Q: The target is NlmOI, from Streptomyces.

Target sequence: MSISEQESTPSGEQQFTKPPAPEKMTDLNFLLGDFRAEWTNFTADPPTKGIASWNTASTFSGHAYEMTQRVPEHDLTGRFVVQWVESDSAFSGYYYDDWGNRTLLTAGGWEDGRLAFVGECIGFGKTFLLKERYEIVDENHYVKRGFVKFEENGDWIPADEVHCYRD

Starting minibinder: MTREEAIEEIKKIFREELKKGYTIDEIINANVDSGFPLGRVFEALFEVQEEDGVETSVQKRRRERA

Structure prediction before any mutation:
């Protein structure tokens, strides 16, 4: 929606200026920067490991953070874009990659030292629920643990783990 | 037991447990708890889904929203 599509406005300059980025976005600051991502995939037989790069920057004047993920072992480039949605009181994230996968994720915020994004993952021929849970170890190290489930009321199954070290 | 034989055994278990009304997630956990590697259980599951047309509740919900 453009500014010109608003119906009724009060007079004043502040109605027509860009609002500041939500302060809630700073809850994601641990992601910002360039990281070496050491991943383990428990769903392969046998389990596999590898190295990726995860590079996150603030964009849209701080209203969104954008992460680019590159996994050379799989010739994969993915993009995760996330923003705080005030009306939902939640982070809303969208992931897509050049293998054709996509995931819509939401997170309510930090709770008990964990930040969990949950949503639906859609790939070629597969649809499942995904939970991506973050934990901060220190300013140079965070961990993401991935869980999947195939039934709405089923159990979360651990699927992968990524240790991210700031370059 | 060969890898292929193990996959066929897990597929048999999946089919039997699905008939009993267990959920896919329950069956995955039971097979892993019995000592099968998770990745092998996933491979068997995906073969059963493709061969038998098994639809999960997540897939059903997505289809019904469309």
């Amino acid at each position: 929606m453009s500014i010109s599509e608003q119906e009724s406005t009060p007079s004043g300059e502040q109605q027509f200026t860009k609002p500041p980025a939500p302060e809630k976005m700073t809850d994601l600051n641990f992601l910002l920067g360039d990281f070496r991502a050491e991943w383990t995939n428990f769903t392969a037989d046998p389990p596999t490991k590898g190295i990726a790069s995860w590079n996150t920057a603030s964009t849209f004047s701080g209203h969104a953070y954008e992460m680019t993920q590159r996994v050379p072992e799989h010739d994969l480039t993915g993009r995760f874009v996330v923003q705080w949605v005030e009306s939902d009181s939640a982070f809303s994230g969208y992931y897509y990659d050049d293998w054709g996968n996509r995931t819509l994720l939401t997170a309510g915020g930090w709770e008990d030292g964990r930040l969990a994004f949950v949503g639906e993952c859609i790939g070629f021929g597969k649809t499942f629920l995904l939970k991506e849970r973050y934990e901060i170890v220190d300013e140079n190290h965070y961990v993401k643990r991935g869980f999947v489930k195939f039934e709405e009321n089923g159990d979360w199954i651990p699927a992968d783990e990524v240790h991210c070290y700031r370059d | 037991m060969t890898r292929e034989e193990a996959i066929e055994e897990i597929k048999k278990i999946f089919r039997e447990e699905l008939k009993k009304g267990y959920t896919i997630d329950e069956i995955i956990n039971a097979n892993v708890d019995s000592g099968f590697p998770l990745g092998r259980v996933f491979e068997a599951l995906f073969e059963v889904q493709e061969e038998d047309g098994v639809e999960t509740s997540v897939q059903k919900r997505r289809r019904e929203r469309a």

A: Every structure and binding outcome here is a computed prediction, with no measured affinity behind it.

Q: With the starting design as the template, is S57→G predicted to make the binder stick better to the target?

A: No, predicted binding gets worse. S57, in the binder's fourth helix, hydrogen-bonds to the target's E151 and the backbone of E152. The variant has no reliable pose, but glycine lacks the hydroxyl, which probably helps hold this target loop.

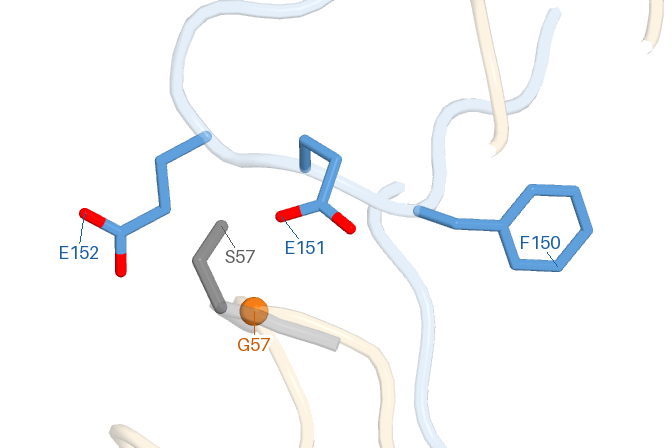
S57→G beside target F150, E151 and E152, with the old side chain gray, the new one orange and target residues blue. Dashes in these pictures mark polar contacts in a single prediction; the description keeps to bonds found in a majority of the models.

Q: Does G39→R give the target a stronger predicted partner than the template?

A: No, a far weaker one is predicted. G39, in the third helix, just grazes the target loop from F42 to D45. The variant cannot be placed with confidence; arginine may simply be too large for the gap.

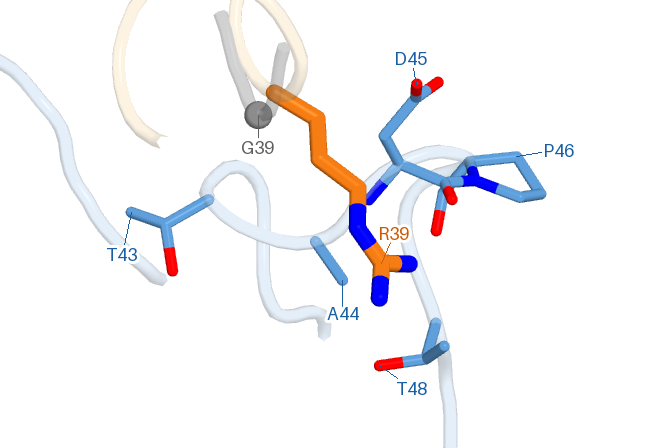
G39→R laid onto the earlier design's pose, near target T43, A44 and D45.

Q: Would V58→N be expected to bind less well than the template?

A: Yes, much weaker binding is predicted. V58, in the fourth helix, nestles against the target's T127, F128, L129, F150, E151 and E152. Asparagine yields no trustworthy pose, perhaps because a polar amide is costly to bury among those hydrophobic side chains.

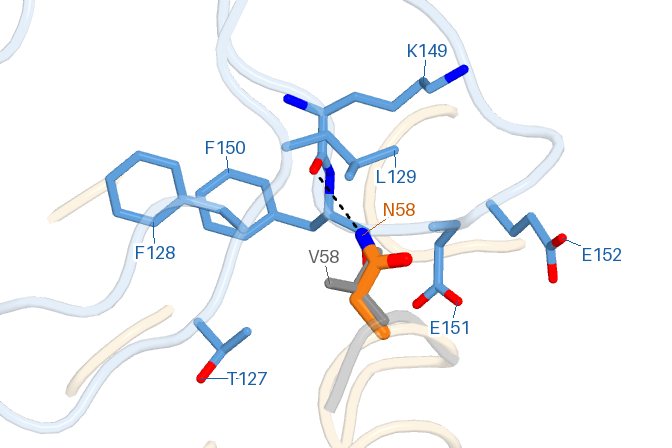
V58→N among target T127, F128, L129 and F150.

Q: Does R40→E improve modelled binding?

A: No, it is predicted to worsen it. R40, in the third helix, lies against the target's D45 and forms a salt bridge with it. The variant's placement is uncertain, but glutamate would presumably turn that attraction into repulsion.

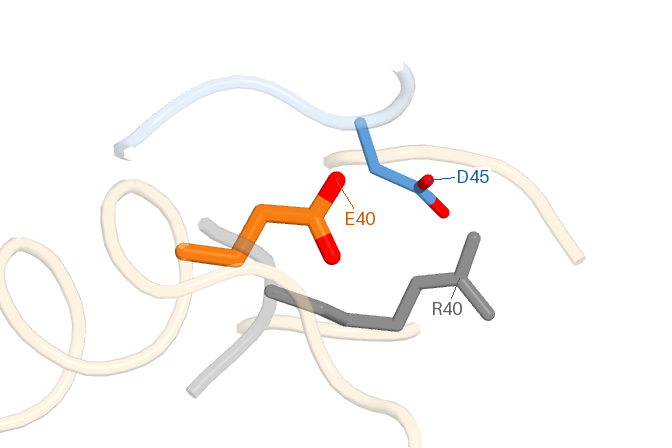
R40→E next to target D45.

Q: Is F46→L predicted to make a stronger partner?

A: No, a weaker one is expected. The binder's F46, in the third helix, rests on the target's K126 and F150. No dependable pose emerges with leucine, which may cover them less well than a broad aromatic ring.

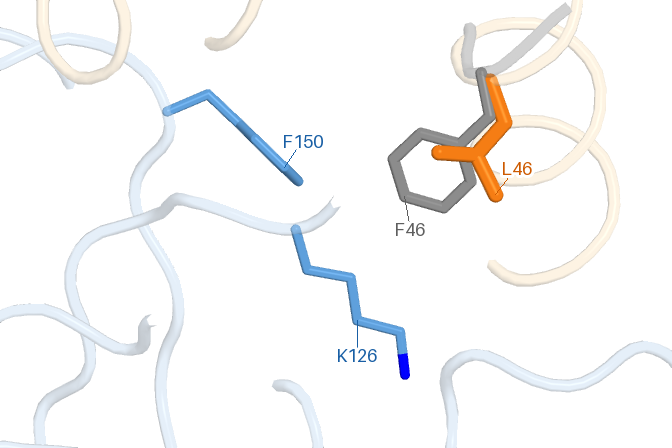
F46→L with target K126 and F150.

Q: Is P37→H predicted to bind less well than the template?

A: Yes, weaker binding is expected. P37, in the loop before the third helix, only brushes the target's D45, and the variant's pose is unresolved. That contact explains little, though proline's rigidity may help shape the binder here.

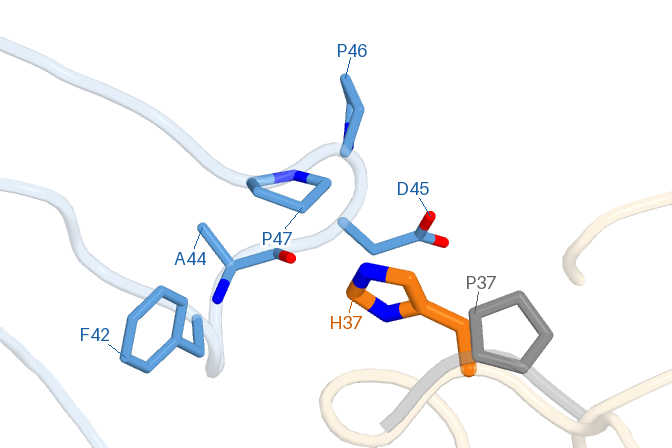
P37→H near target A44, D45 and P46.

Q: Is F46→W expected to make the binder stick better?

A: No, predicted binding stays roughly where it was. Tryptophan keeps the contacts with the target's K126 and F150, and the binder's R62 gains a salt bridge to E120. Set beside leucine, this suggests that an aromatic ring matters and extra size adds little. The template keeps F46.

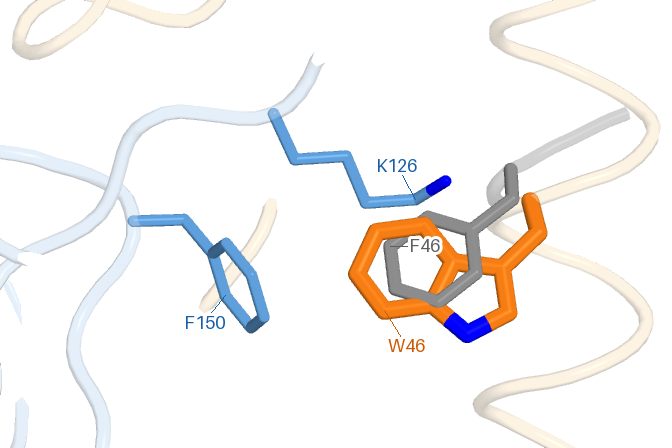
F46→W with target K126 and F150.

Q: Does S57→K give the target a stronger modelled partner?

A: No, a far weaker one is predicted, with no convincing pose. Lysine might seem to suit the target's acidic E151 and E152, but it probably cannot reproduce serine's short-range hydrogen bonds.

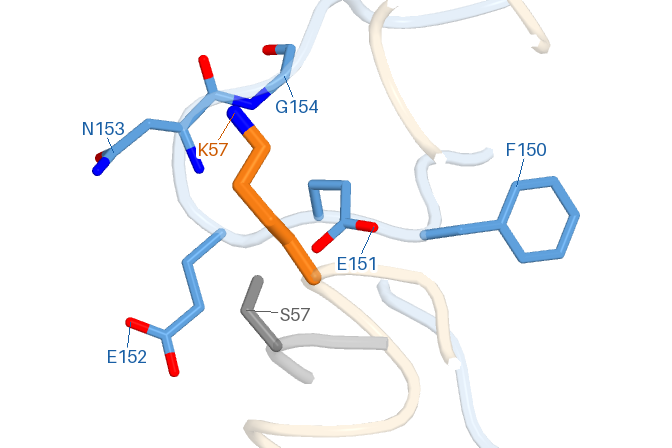
S57→K laid onto the earlier design's pose, near target E151, E152 and N153.

Q: Is weaker binding expected from Q59→E?

A: No, far better binding is predicted. In the fourth helix, Q59 only skims the target's G125 and T127, whereas glutamate settles against T127. Its negative charge may suit the neighbouring target K126, although no salt bridge appears. This variant becomes the template.

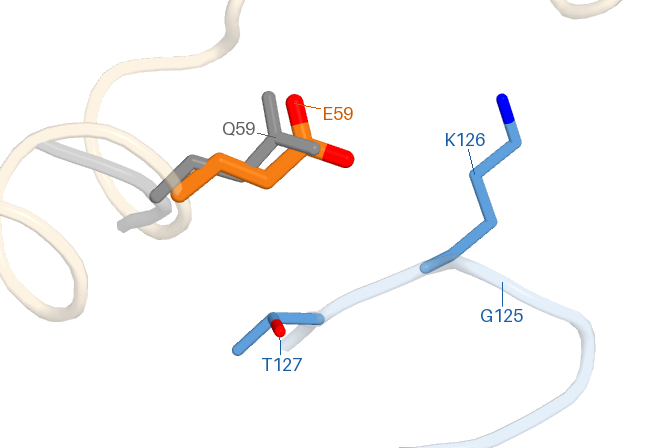
Q59→E beside target G125, K126 and T127.

Q: Does E59→D improve on that?

A: No, predicted binding is far worse. Aspartate keeps the charge but is a carbon shorter and hardly reaches the target's T127. The binder's I24 also loses contact with E151. Charge alone seems insufficient without the reach.

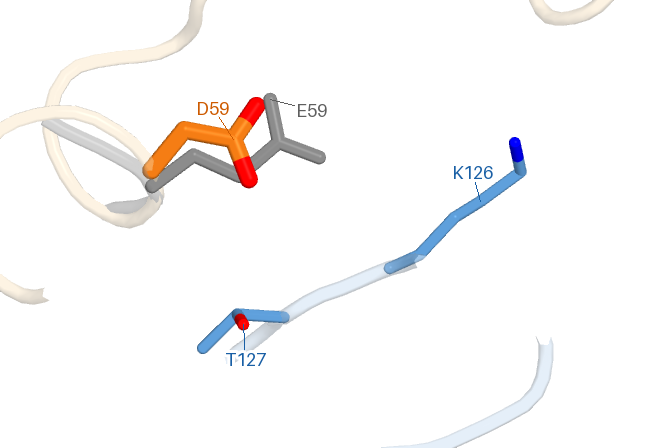
E59→D beside target K126 and T127.

Q: Is T23→V expected to make a stronger partner than the template?

A: Yes, a stronger one is predicted. In the loop before the second helix, both residues lean on the target's E151. The binder's nearby D25 trades its packing against E151 for K149, D155 and I157. Swapping a hydroxyl for a methyl may reseat this end of the helix. V23 joins E59 in the template.

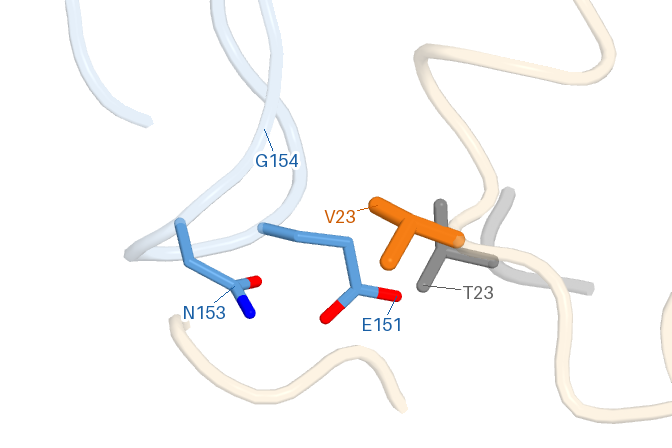
T23→V near target E151, N153 and G154.

Q: Would R40→G be expected to bind less well?

A: Yes, far weaker binding is expected. Glycine gives up the salt bridge and scarcely meets the target's D45. The binder's N29 also loses a hydrogen bond to D155, while P37 moves against D45 and D25 against E151. Together with the glutamate result, this points to a need for positive charge here.

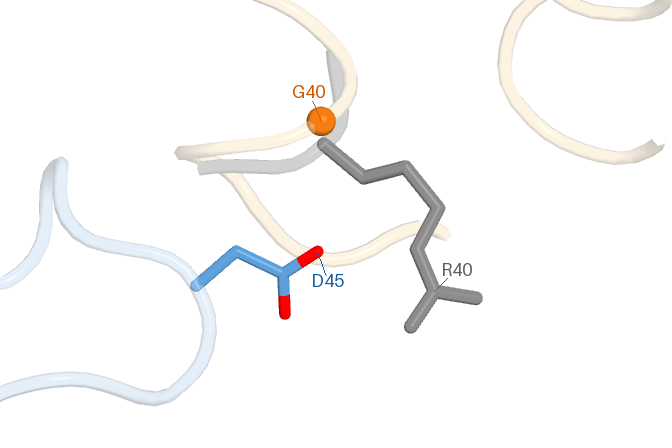
R40→G next to target D45.

Q: Is the reversal E59→Q predicted to make the binder stick better?

A: No, it makes modelled binding far worse. Glutamine still lies against the target's T127, so that contact alone cannot explain glutamate's advantage. The binder's Q49 loses a hydrogen bond to K126, though R62 gains a salt bridge to E120. Position 59 appears to need both length and negative charge.

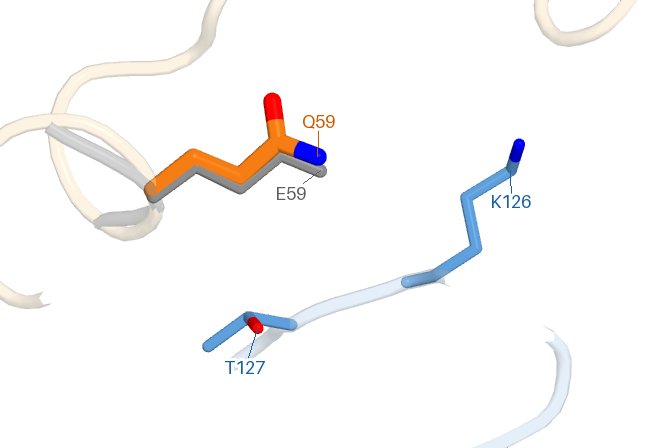
E59→Q beside target K126 and T127.

Q: Is S57→A expected to give the target a stronger partner?

A: No, a much weaker one is predicted. Alanine keeps the backbone hydrogen bond to the target's E151 but loses the side-chain bonds to E151 and E152, and the binder's V58 slips off E152. Since only the hydroxyl is removed, this strongly suggests that it matters.

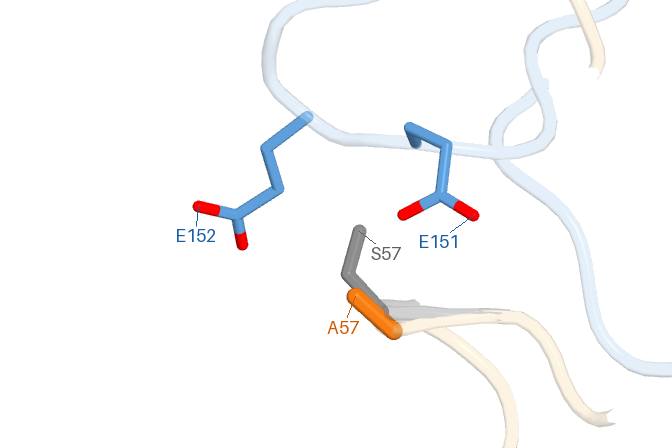
S57→A with target E151 and E152.

Q: Would I24→Y be predicted to bind less well?

A: Yes, far weaker binding is expected. I24, in the second helix, sits against the target's F150, while tyrosine touches only E151. The binder's D25 also shifts from D155 to E151. The larger ring apparently cannot fit where isoleucine meets F150.

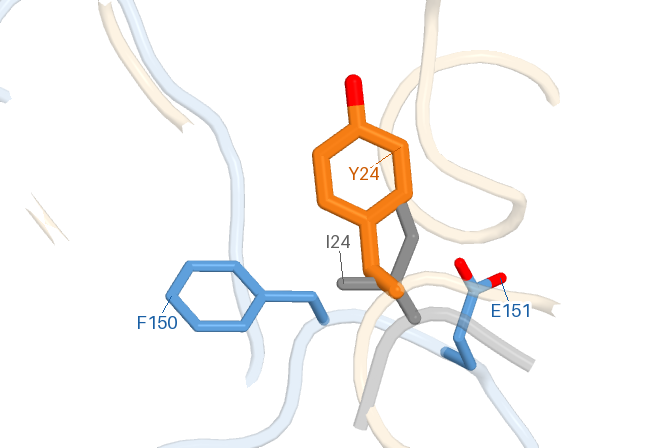
I24→Y near target F150 and E151.

Q: Does R3→F improve predicted binding?

A: No, computed binding is worse. R3, in the first helix, forms a salt bridge with the target's D45. Phenylalanine still touches D45 but offers no charge to pair with it, which likely explains the loss.

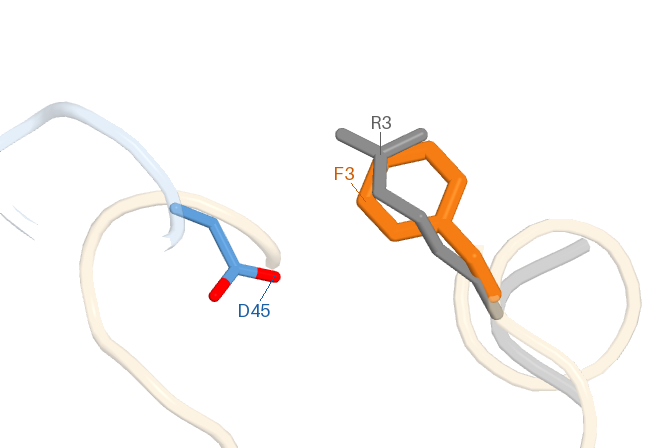
R3→F next to target D45.

Q: Is S57→R modelled as a stronger partner than the template?

A: No, it is predicted to be far weaker. Arginine lies along the target's E151 and keeps the backbone hydrogen bond, but serine's side-chain bonds vanish. The binder also loses F46's contact with F150, T56's hydrogen bond to the F150 backbone and D25's contact with D155. Bulk seems to add disruption to the loss of the hydroxyl.

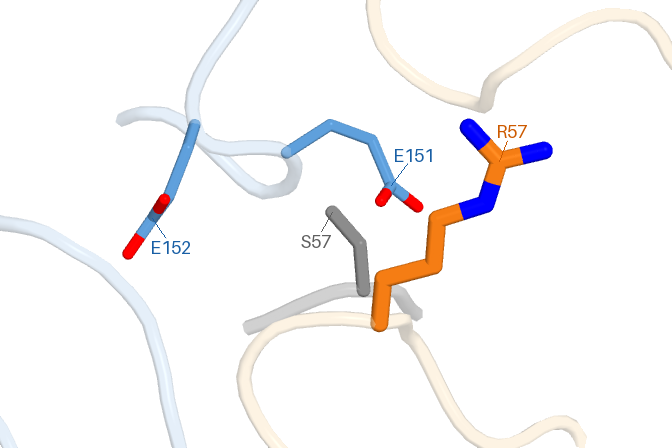
S57→R with target E151 and E152.

Q: Is D25→E predicted to bind less well than the template?

A: No, better binding is expected. In the second helix, both residues hydrogen-bond to the backbone of the target's F150 and E151 and touch K149, F150, G154 and I157. Glutamate rests against E151 instead of D155, while the binder's I28 loses I157 and N29 loses its bond to D155. The contacts do not clearly explain the gain, though the longer chain may reach the backbone more comfortably. E25 is carried forward.

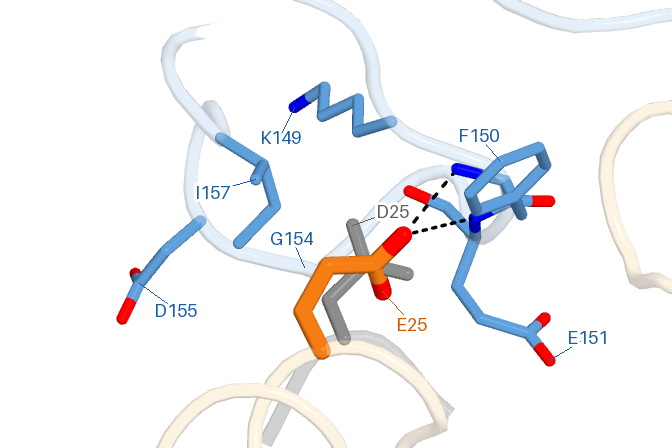
D25→E among target K149, F150, E151, G154, D155 and I157.

Q: Which design is best overall?

A: The one carrying T23→V, D25→E and Q59→E, which has a confidently modelled interface and is predicted to bind far better than the start.

Final sequence: MTREEAIEEIKKIFREELKKGYVIEEIINANVDSGFPLGRVFEALFEVQEEDGVETSVEKRRRERA

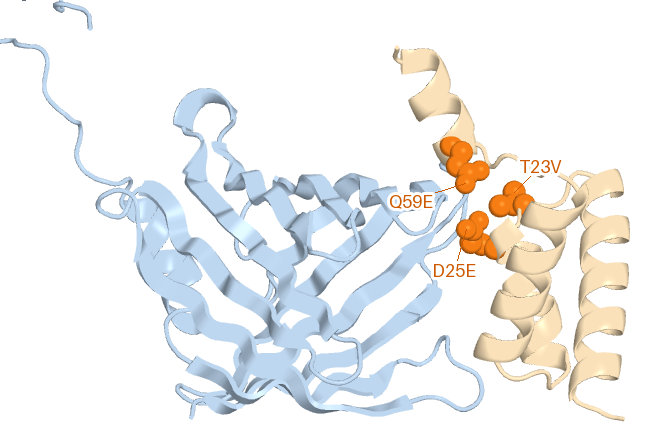
The whole final complex, with the target pale blue, the binder pale orange and side chains that differ from the start as orange spheres.

Q: What does this target want from a binder?

A: The predictions favor a hydrophobic cradle around the target's F150, formed by the binder's I24, I28, F42, L45, F46 and V58. Among the residues tried, that means isoleucine at 24, an aromatic ring at 46 and valine at 58.

Along the target's F150 to E152 loop, they favor serine's small hydroxyl at binder position 57, glutamate at 25 to hydrogen-bond with the backbone, and valine at 23. They also favor arginines at 3 and 40 facing the target's D45, and glutamate at 59 beside its K126 and T127. The binder's R61 and R65 pair with E152 and E120, though neither is varied here.

The changes predicted to cost binding are bulk at 24 or 39, a polar amide at 58, leucine at 46, histidine in place of P37, every replacement tried for S57, removal of the positive charges facing D45, and a shorter or neutral side chain at 59.